# A minibinder against a Latilactobacillus universal stress protein

The starting design, an 83-residue minibinder, lay across a helix and the adjoining strands of its target, a universal stress protein from Latilactobacillus.

Target sequence: MADNYQRILVGLDGSTIAQQAFEEAVAVAKRNRAALFIASIVPDNEYASVAVGASMQMIDAETAEAEKRVHEATRYAEEHGVTKVVPIVRVADPRRALAETLPVDYHIDLIMLGITGKGVIQRLLVGSVAQYVSRHATTNVMLVKQRTLQEPVATEEK

Starting design: MMEEKFFEIVEKSKKKLKKLVINPVFWFDPSEDPPPLYVYFKGKKGKLKRVDIGDLSGSLDEIEKKLFKKVRKAKKELEKEEQ

This is the structural model for those sequences.
Amino acid sequence: MADNYQRILVGLDGSTIAQQAFEEAVAVAKRNRAALFIASIVPDNEYASVAVGASMQMIDAETAEAEKRVHEATRYAEEHGVTKVVPIVRVADPRRALAETLPVDYHIDLIMLGITGKGVIQRLLVGSVAQYVSRHATTNVMLVKQRTLQEPVATEEK
Amino acid sequence: MMEEKFFEIVEKSKKKLKKLVINPVFWFDPSEDPPPLYVYFKGKKGKLKRVDIGDLSGSLDEIEKKLFKKVRKAKKELEKEEQ
Repeated sequence: MADNYQRILVGLDGSTIAQQAFEEAVAVAKRNRAALFIASIVPDNEYASVAVGASMQMIDAETAEAEKRVHEATRYAEEHGVTKVVPIVRVADPRRALAETLPVDYHIDLIMLGITGKGVIQRLLVGSVAQYVSRHATTNVMLVKQRTLQEPVATEEK
Repeated sequence: MMEEKFFEIVEKSKKKLKKLVINPVFWFDPSEDPPPLYVYFKGKKGKLKRVDIGDLSGSLDEIEKKLFKKVRKAKKELEKEEQ
């Protein structure tokens, strides 16, 4: 109980590694009987140089995709035994939202993220969101690495 | 605390709501006071519908009555949209 996380925030950006981090967060939240806060942040600062009409359409489309992603993630978490799930979609800076704003607003005691996000990631790199959150969050942070695939033939059934 | 009330309405209403609509998910927004409550559900063709239930004020029974009234209305609207 002393190191038992009860309020877990996980970031979900549509990447494979973020999905792996989310599934791990579900497992942790189930074991701990914790509340799971599932956040997808639509970056607001990447559209500042685009024409206003085009940027609004891009943000609306990304918001709709984030809502679908978080809706399905909430169903997954509930199907896997997490009873307290809070879906979150925000148009904001992902670094500050995940490191500062959401943890304060929701009293988060563990932040879980993939070690990288969307985009091209080289071996041994840590994504900009993960770097920022690790350095600036006052809340414990778990960075989830991409699983190294093994041939699954023997373990799938039993 | 309004978060506790959110979890209570989910526990009270979710099973019944699953009998009415496909894949219902409850949302609330604590950045407002009182926090608004939303329900999202899917239509038969996969369209995601958002329903604004209102706030979390009042008794759980009052919130549940309002929730079902609004979701039934939204279900009919979505069925027409998906024809």

The binder's first helix rested against target Lys84 and Val86, with salt bridges to target Arg7 and Glu78. Its first strand set Trp27 between the target's helix and sheet, while Val25, Lys42 and Leu48 gathered around target His71. Residues are the binder's unless marked as the target's. All structures and outcomes here are computed predictions, untested by experiment.

## The aromatic patch around target Val86

Trial 1 combined p.Lys14His and p.Phe28Leu. Lys14 had formed a salt bridge with target Glu78, and Phe28 had rested on target Val86. In summary, the prediction was a large setback. No reliable pose emerged, so the cost could not be traced to either position.

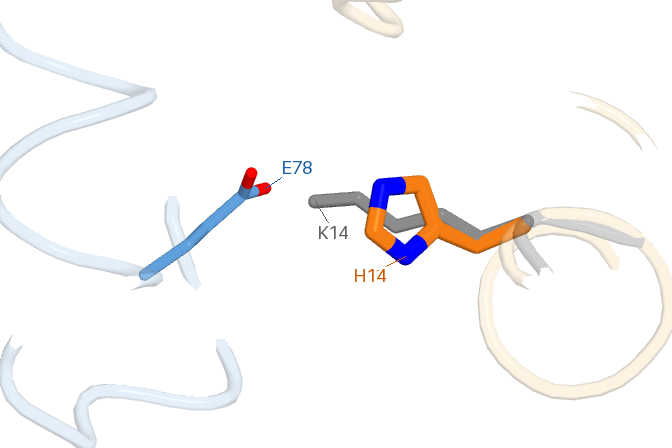
Close-up of p.Lys14His, overlaid on the earlier pose near target Glu78, with the old side chain gray, the new one orange and target residues blue. Each close-up shows one of several predicted models, with close polar atoms joined by dashes; the text counts only contacts that most of the models share.

Trial 2 made p.Phe6Met, p.Trp27Tyr and p.Phe28Trp. Phe6 had grazed target Val85 and Val86, Phe28 had met the latter, and Trp27 had spanned target Glu67, Val70, Pro87 and Val89. In predicted binding, the working design held a large advantage. The variant could not be placed confidently; resizing neighbouring rings may have spoiled their fit.

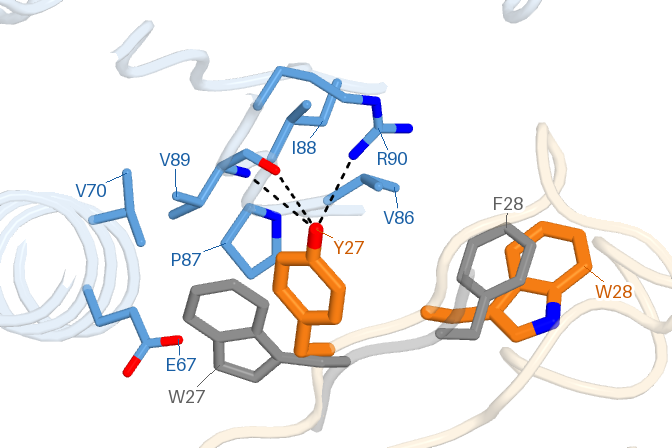
Substitutions p.Trp27Tyr and p.Phe28Trp near target Glu67, Val70 and Val86 through Arg90.

Trial 3 paired p.Phe7Ile with p.Phe28His. Both phenylalanines had touched target Val86, and Phe7 also target Lys84. By the model's reckoning, the variant bound far more weakly than the working design. Its pose was uncertain, but a branched aliphatic chain and a polar ring plausibly covered the valine less well.

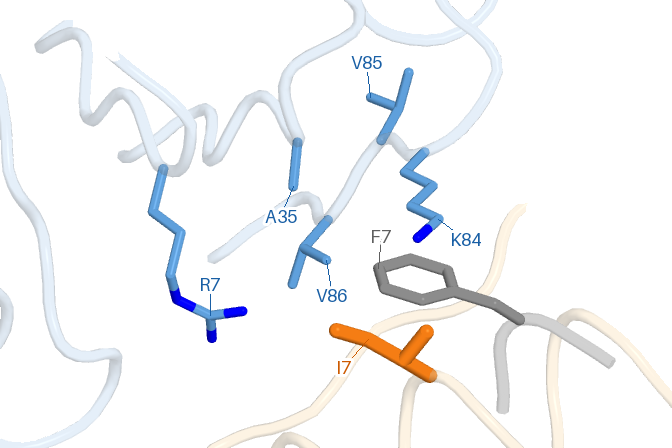
Substitution p.Phe7Ile near target Ala35, Lys84 and Val86.

## The sheet and loops facing the target helix

Trial 4 made p.Tyr40Leu in the second strand, where tyrosine had lain against target Glu67 and hydrogen-bonded to it. The computed result was a setback. Leucine touched target His71 instead, Arg50 paired with target Glu67, and Lys42 lost its salt bridge to target Glu72. The missing hydroxyl may have mattered in this setting.

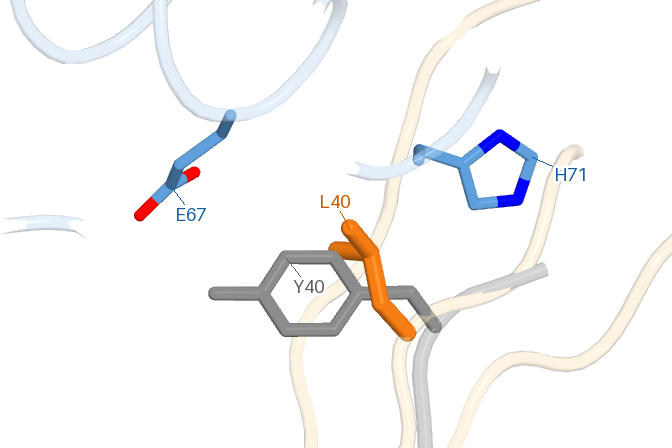
Substitution p.Tyr40Leu with target Glu67 and His71.

Trial 5 introduced p.Pro36Ala at a loop position without lasting target contact. The predicted advantage went to the working design. Alanine also stayed clear, while Val25 gained target Arg75 and Phe28 left target Val86. Proline restricts the backbone, so its removal may have loosened the loop.

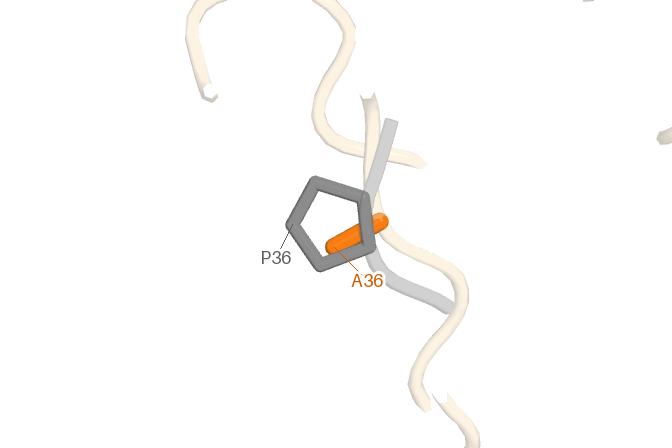
Substitution p.Pro36Ala, with no target residue near enough to draw.

Trial 6 combined p.Ile22Lys, p.Tyr40Leu and p.Lys42Glu. Loop residue Ile22 had no regular partner, Tyr40 had engaged target Glu67, and Lys42 had touched target His71 and paired with target Glu72. The model judged this variant the stronger binder, and all three substitutions entered the working design.

Glu42 lay against target His71, hydrogen-bonded to it and formed a salt bridge with target Arg75. Lys22 stayed free and Leu40 only brushed the target, while Arg50 paired with target Glu67 and Trp27 reached target Ile88. Since p.Tyr40Leu alone had hurt, the charge reversal was a plausible source of the gain, although it was not isolated.

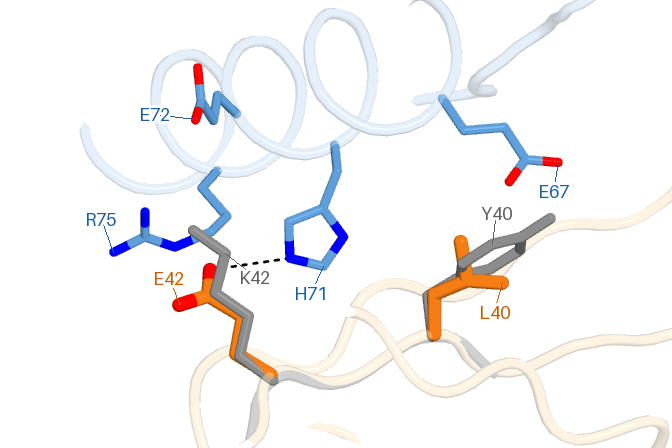
Substitutions p.Lys42Glu and p.Tyr40Leu with target Glu67, His71, Glu72 and Arg75.

## Around the target's arginines

Trial 7 made p.Glu3Tyr and p.Asn23Trp. Glu3, in the first helix, had paired with target Arg7; loop residue Asn23 had hydrogen-bonded to target Arg75 and His71. The prediction amounted to a large setback. Tyr3 leaned on target Arg7 and His107, and Trp23 on target Arg75 and Glu79. The backbone hydrogen bond to target His71 survived, but Glu42's bond to it did not. Added bulk apparently could not replace polar partners for the arginines.

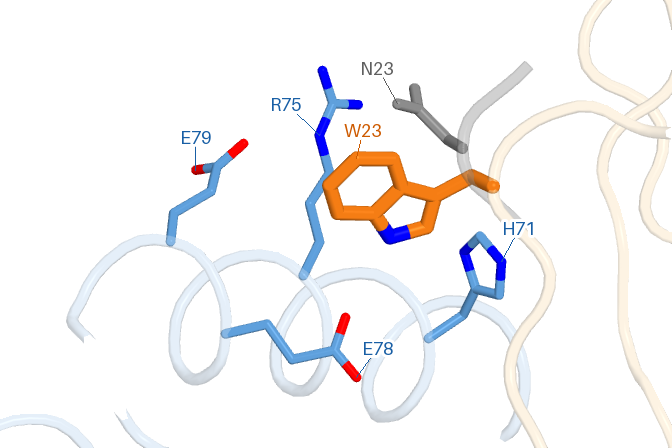
Substitution p.Asn23Trp with target His71, Arg75, Glu78 and Glu79.

Trial 8 introduced p.Glu3Pro and p.Glu42His, replacing the glutamates paired with target Arg7 and Arg75. Modelled binding strongly favored the working design. Pro3 still touched target Arg7 and His42 skimmed target His71, but neither formed a salt bridge, suggesting that negative charge mattered at one or both sites.

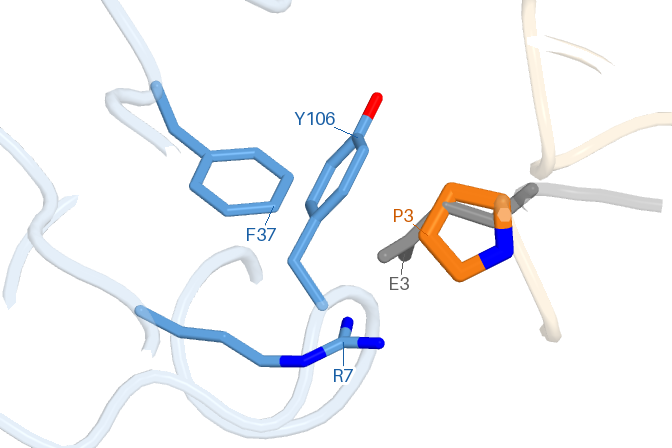
Substitution p.Glu3Pro with target Arg7, Phe37 and Tyr106.

Trial 9 combined p.Ser31Leu, p.Glu42Lys and p.Lys80Glu. Loop residue Ser31 had grazed target Arg90, Glu42 had engaged target His71 and Arg75, and Lys80, in the second helix, had no steady partner. The variant was expected to bind far more weakly. Leu31 settled against target Arg90, Lys42 kept only packing against target His71, and Trp27 lost target Val70 and Ile88. Restoring positive charge near target Arg75 probably contributed.

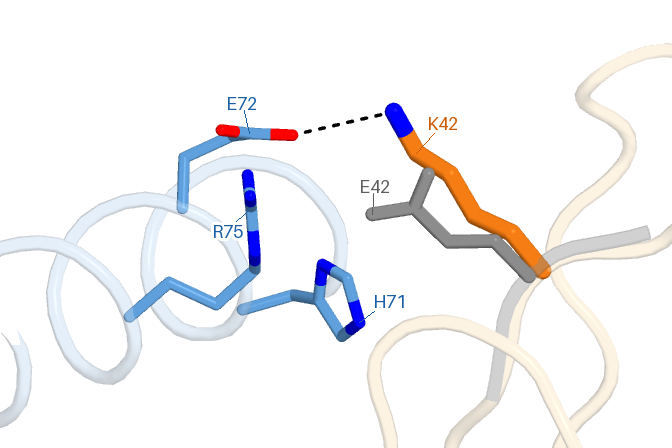
Substitution p.Glu42Lys with target His71, Glu72 and Arg75.

## The binder's strands and first helix

Trial 10 made p.Gly54Ala in the third strand, where glycine had no persistent target contact. In sum, the model predicted a large setback. Alanine made none either, yet Asn23 lost its hydrogen bond to target Arg75, and Trp27 withdrew from target Ile88 and Val89. The added methyl may have strained the sheet.

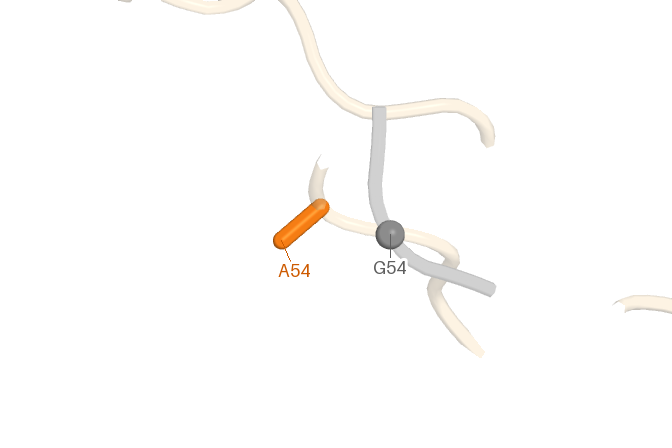
Substitution p.Gly54Ala, with the old binder overlaid on the new pose and no target residue within drawing range.

Trial 11 joined p.Phe28Leu, p.Ser31Leu and p.Phe41Leu. Phe28 had covered target Val86, while Ser31 and Phe41 had lightly met target Arg90 and His71, respectively. The computed advantage lay heavily with the working design. No dependable pose was found, as in the earlier trial containing p.Phe28Leu, though neither isolated that substitution.

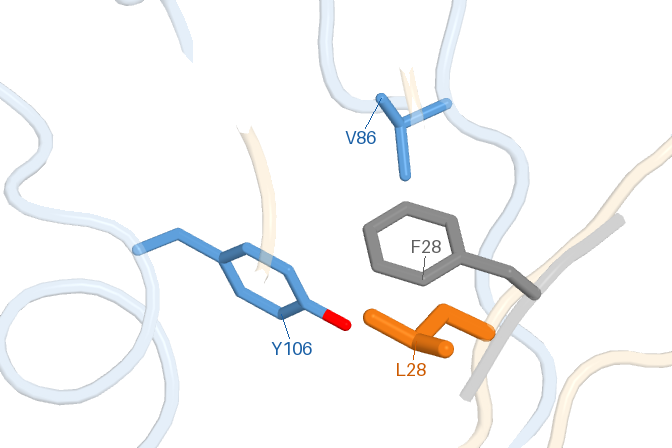
Substitution p.Phe28Leu with target Val86 and Tyr106.

Trial 12 made p.Phe6Ser, p.Phe7Trp and p.Phe41Ser. Phe7 had pressed against target Lys84 and Val86; Phe6 had skimmed target Val85 and Val86, and Phe41 target His71. By the model's estimate, binding was far weaker. Trp7 kept the same partners, Ser6 lost touch and Ser41 remained marginal. These modest changes explained little; the removed rings may have supported the binder's own fold.

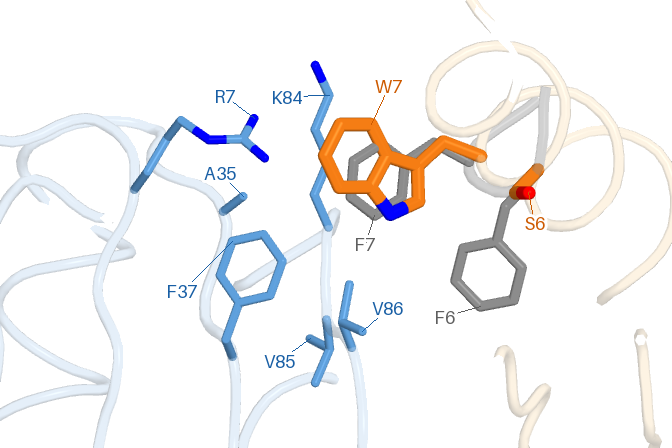
Substitutions p.Phe7Trp and p.Phe6Ser near target Lys84, Val85 and Val86.

Trial 13 introduced p.Leu48Tyr in the third strand, where leucine had nestled against target Lys68 and His71. The predicted outcome was a large setback. The variant had no trustworthy placement, perhaps because the longer, rigid side chain crowded the target helix.

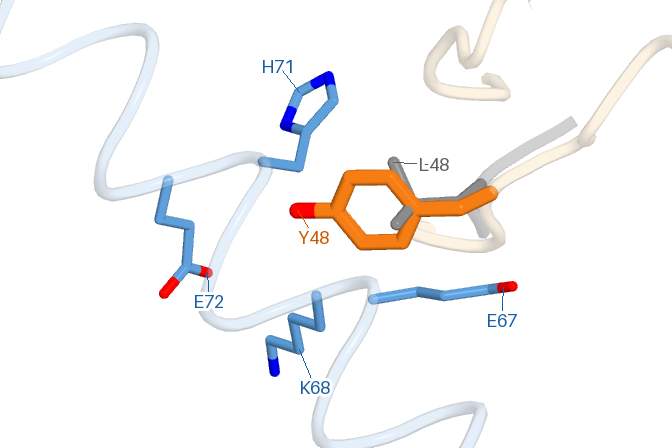
Substitution p.Leu48Tyr with target Glu67, Lys68, His71 and Glu72.

Trial 14 combined p.Phe7Leu, p.Phe41Tyr and p.Arg50Asn. Phe7 had contacted target Lys84 and Val86, Phe41 had brushed target His71, and Arg50 had paired with target Glu67. The working design led by a wide margin in predicted binding. Leu7 kept its partners, Tyr41 lost contact, and Asn50 offered a neutral hydrogen bond in place of the salt bridge. That exchange, and Trp27's loss of target Val70 and Ile88, may have contributed.

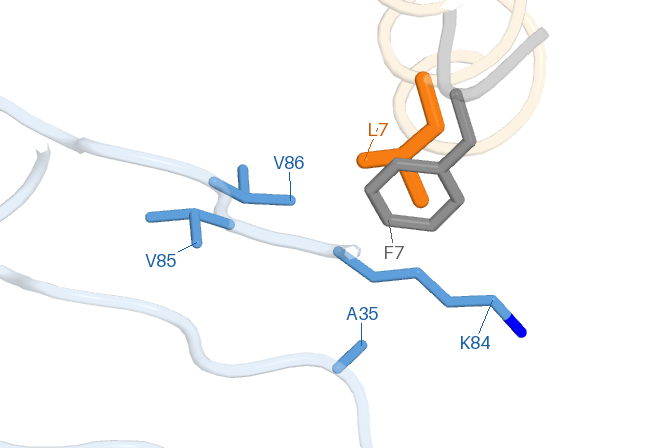
Substitution p.Phe7Leu with target Ala35, Lys84, Val85 and Val86.

Trial 15 made p.Met2Thr, p.Glu11Lys and p.Trp27Tyr. Of the old residues, only Trp27 had held steady contacts, with target Glu67, Val70 and Pro87 through Val89. The model rated the variant a far weaker binder. Tyr27 retained only target Pro87, and the two helix positions stayed unengaged. The smaller ring probably could not bridge helix and strand as the indole had.

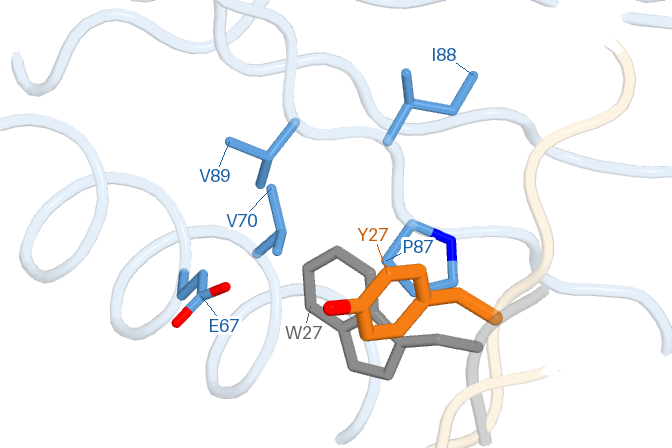
Substitution p.Trp27Tyr with target Glu67, Val70, Pro87, Ile88 and Val89.

Trial 16 brought together p.Phe6Tyr, p.Phe28Met and p.Leu40Tyr. Phe28 had sat on target Val86, Phe6 had grazed that strand, and Leu40 had skimmed target Glu67 and His71. Overall, the computation showed a large setback. Tyr6 and Met28 made only glancing contacts. Tyr40 regained its hydrogen bond to target Glu67 while Arg50 lost its salt bridge, suggesting that they competed for the same carboxylate.

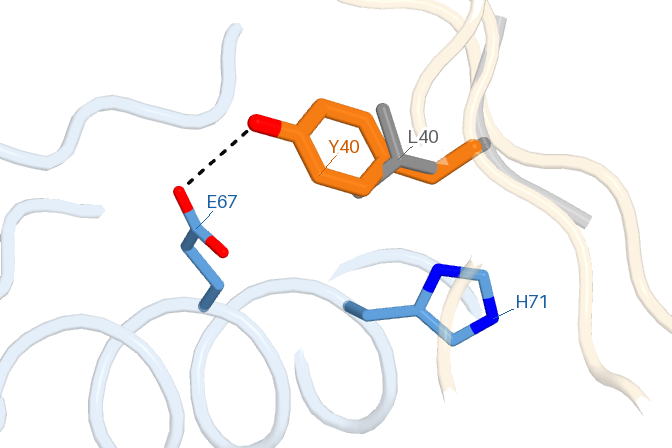
Substitution p.Leu40Tyr with target Glu67 and His71.

## The loop near target Tyr106 and the scaffold behind

Trial 17 paired p.Pro30Lys with p.Gly43Asn. Loop residue Pro30 had leaned on target Tyr106; Gly43, in the second strand, had no stable contact. The predicted advantage went to the variant, which became the working design.

Lys30 still met target Tyr106 and added a hydrogen bond to the backbone of target Asp105, while Asn43 stayed free. Glu4 paired with target Lys84, Glu3 reached target Tyr106 and Phe6 closed on target Val86, although Phe28 left that valine and Glu42 lost its hydrogen bond. Lysine's long chain and terminal amine plausibly suited a ring beside an exposed backbone, but neither substitution was tested alone.

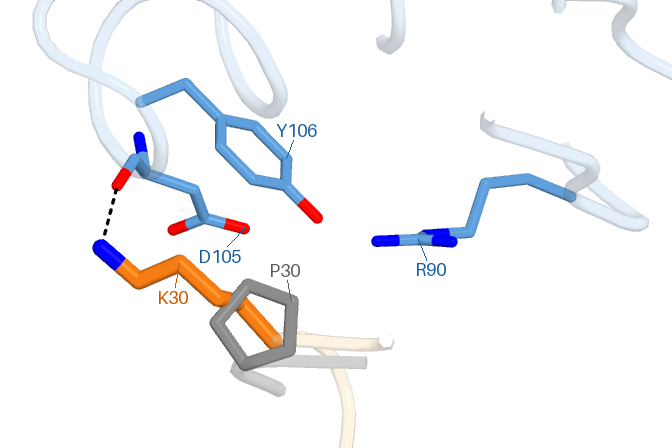
Substitution p.Pro30Lys with target Arg90, Asp105 and Tyr106.

Trial 18 made p.Val71Ala in the binder's second helix, where valine had no sustained target contact. By the model's reckoning, the variant bound more strongly, and the substitution was kept. Ala71 also stood apart, but Glu3 reached target Phe37, Phe28 returned to target Val86, and Glu42 again hydrogen-bonded to target His71. The effect was presumably indirect, through the binder's internal packing.

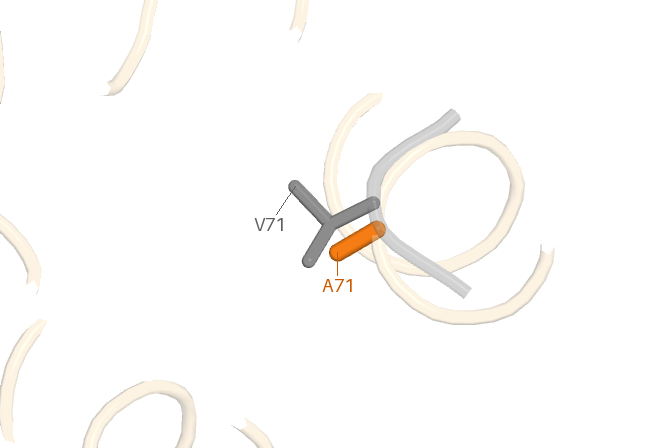
Substitution p.Val71Ala, with no target residue close enough to show.

## The whole interface

The best design carried p.Ile22Lys, p.Pro30Lys, p.Tyr40Leu, p.Lys42Glu, p.Gly43Asn and p.Val71Ala. It was predicted to be far better than the start, with a confidently modelled interface.

Final design: MMEEKFFEIVEKSKKKLKKLVKNPVFWFDKSEDPPPLYVLFENKKGKLKRVDIGDLSGSLDEIEKKLFKKARKAKKELEKEEQ

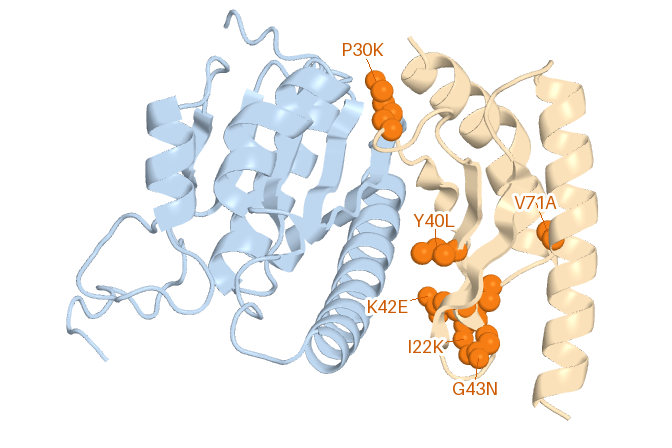
The final complex, with the target pale blue, the binder pale orange and side chains differing from the start as orange spheres.

The predictions favored a closely fitted hydrophobic centre: tryptophan at 27 between target helix and strand, phenylalanines at 6, 7 and 28 around target Val86, and aliphatic Val25 and Leu48 against target His71. Around it they favored complementary polar groups: Glu3 for target Arg7, Asn23 and Glu42 for target His71 and Arg75, and Lys30 for the backbone of target Asp105. Leucine at 40 was favored only alongside other changes, and many of these preferences rested on combined substitutions.

The predictions argued against resizing the central rings, putting tyrosine at 48, removing the polar partners of target arginines, or replacing Pro36 or Gly54 with alanine. Positions without target contacts mattered in both directions, probably by shaping the scaffold that presented the interface.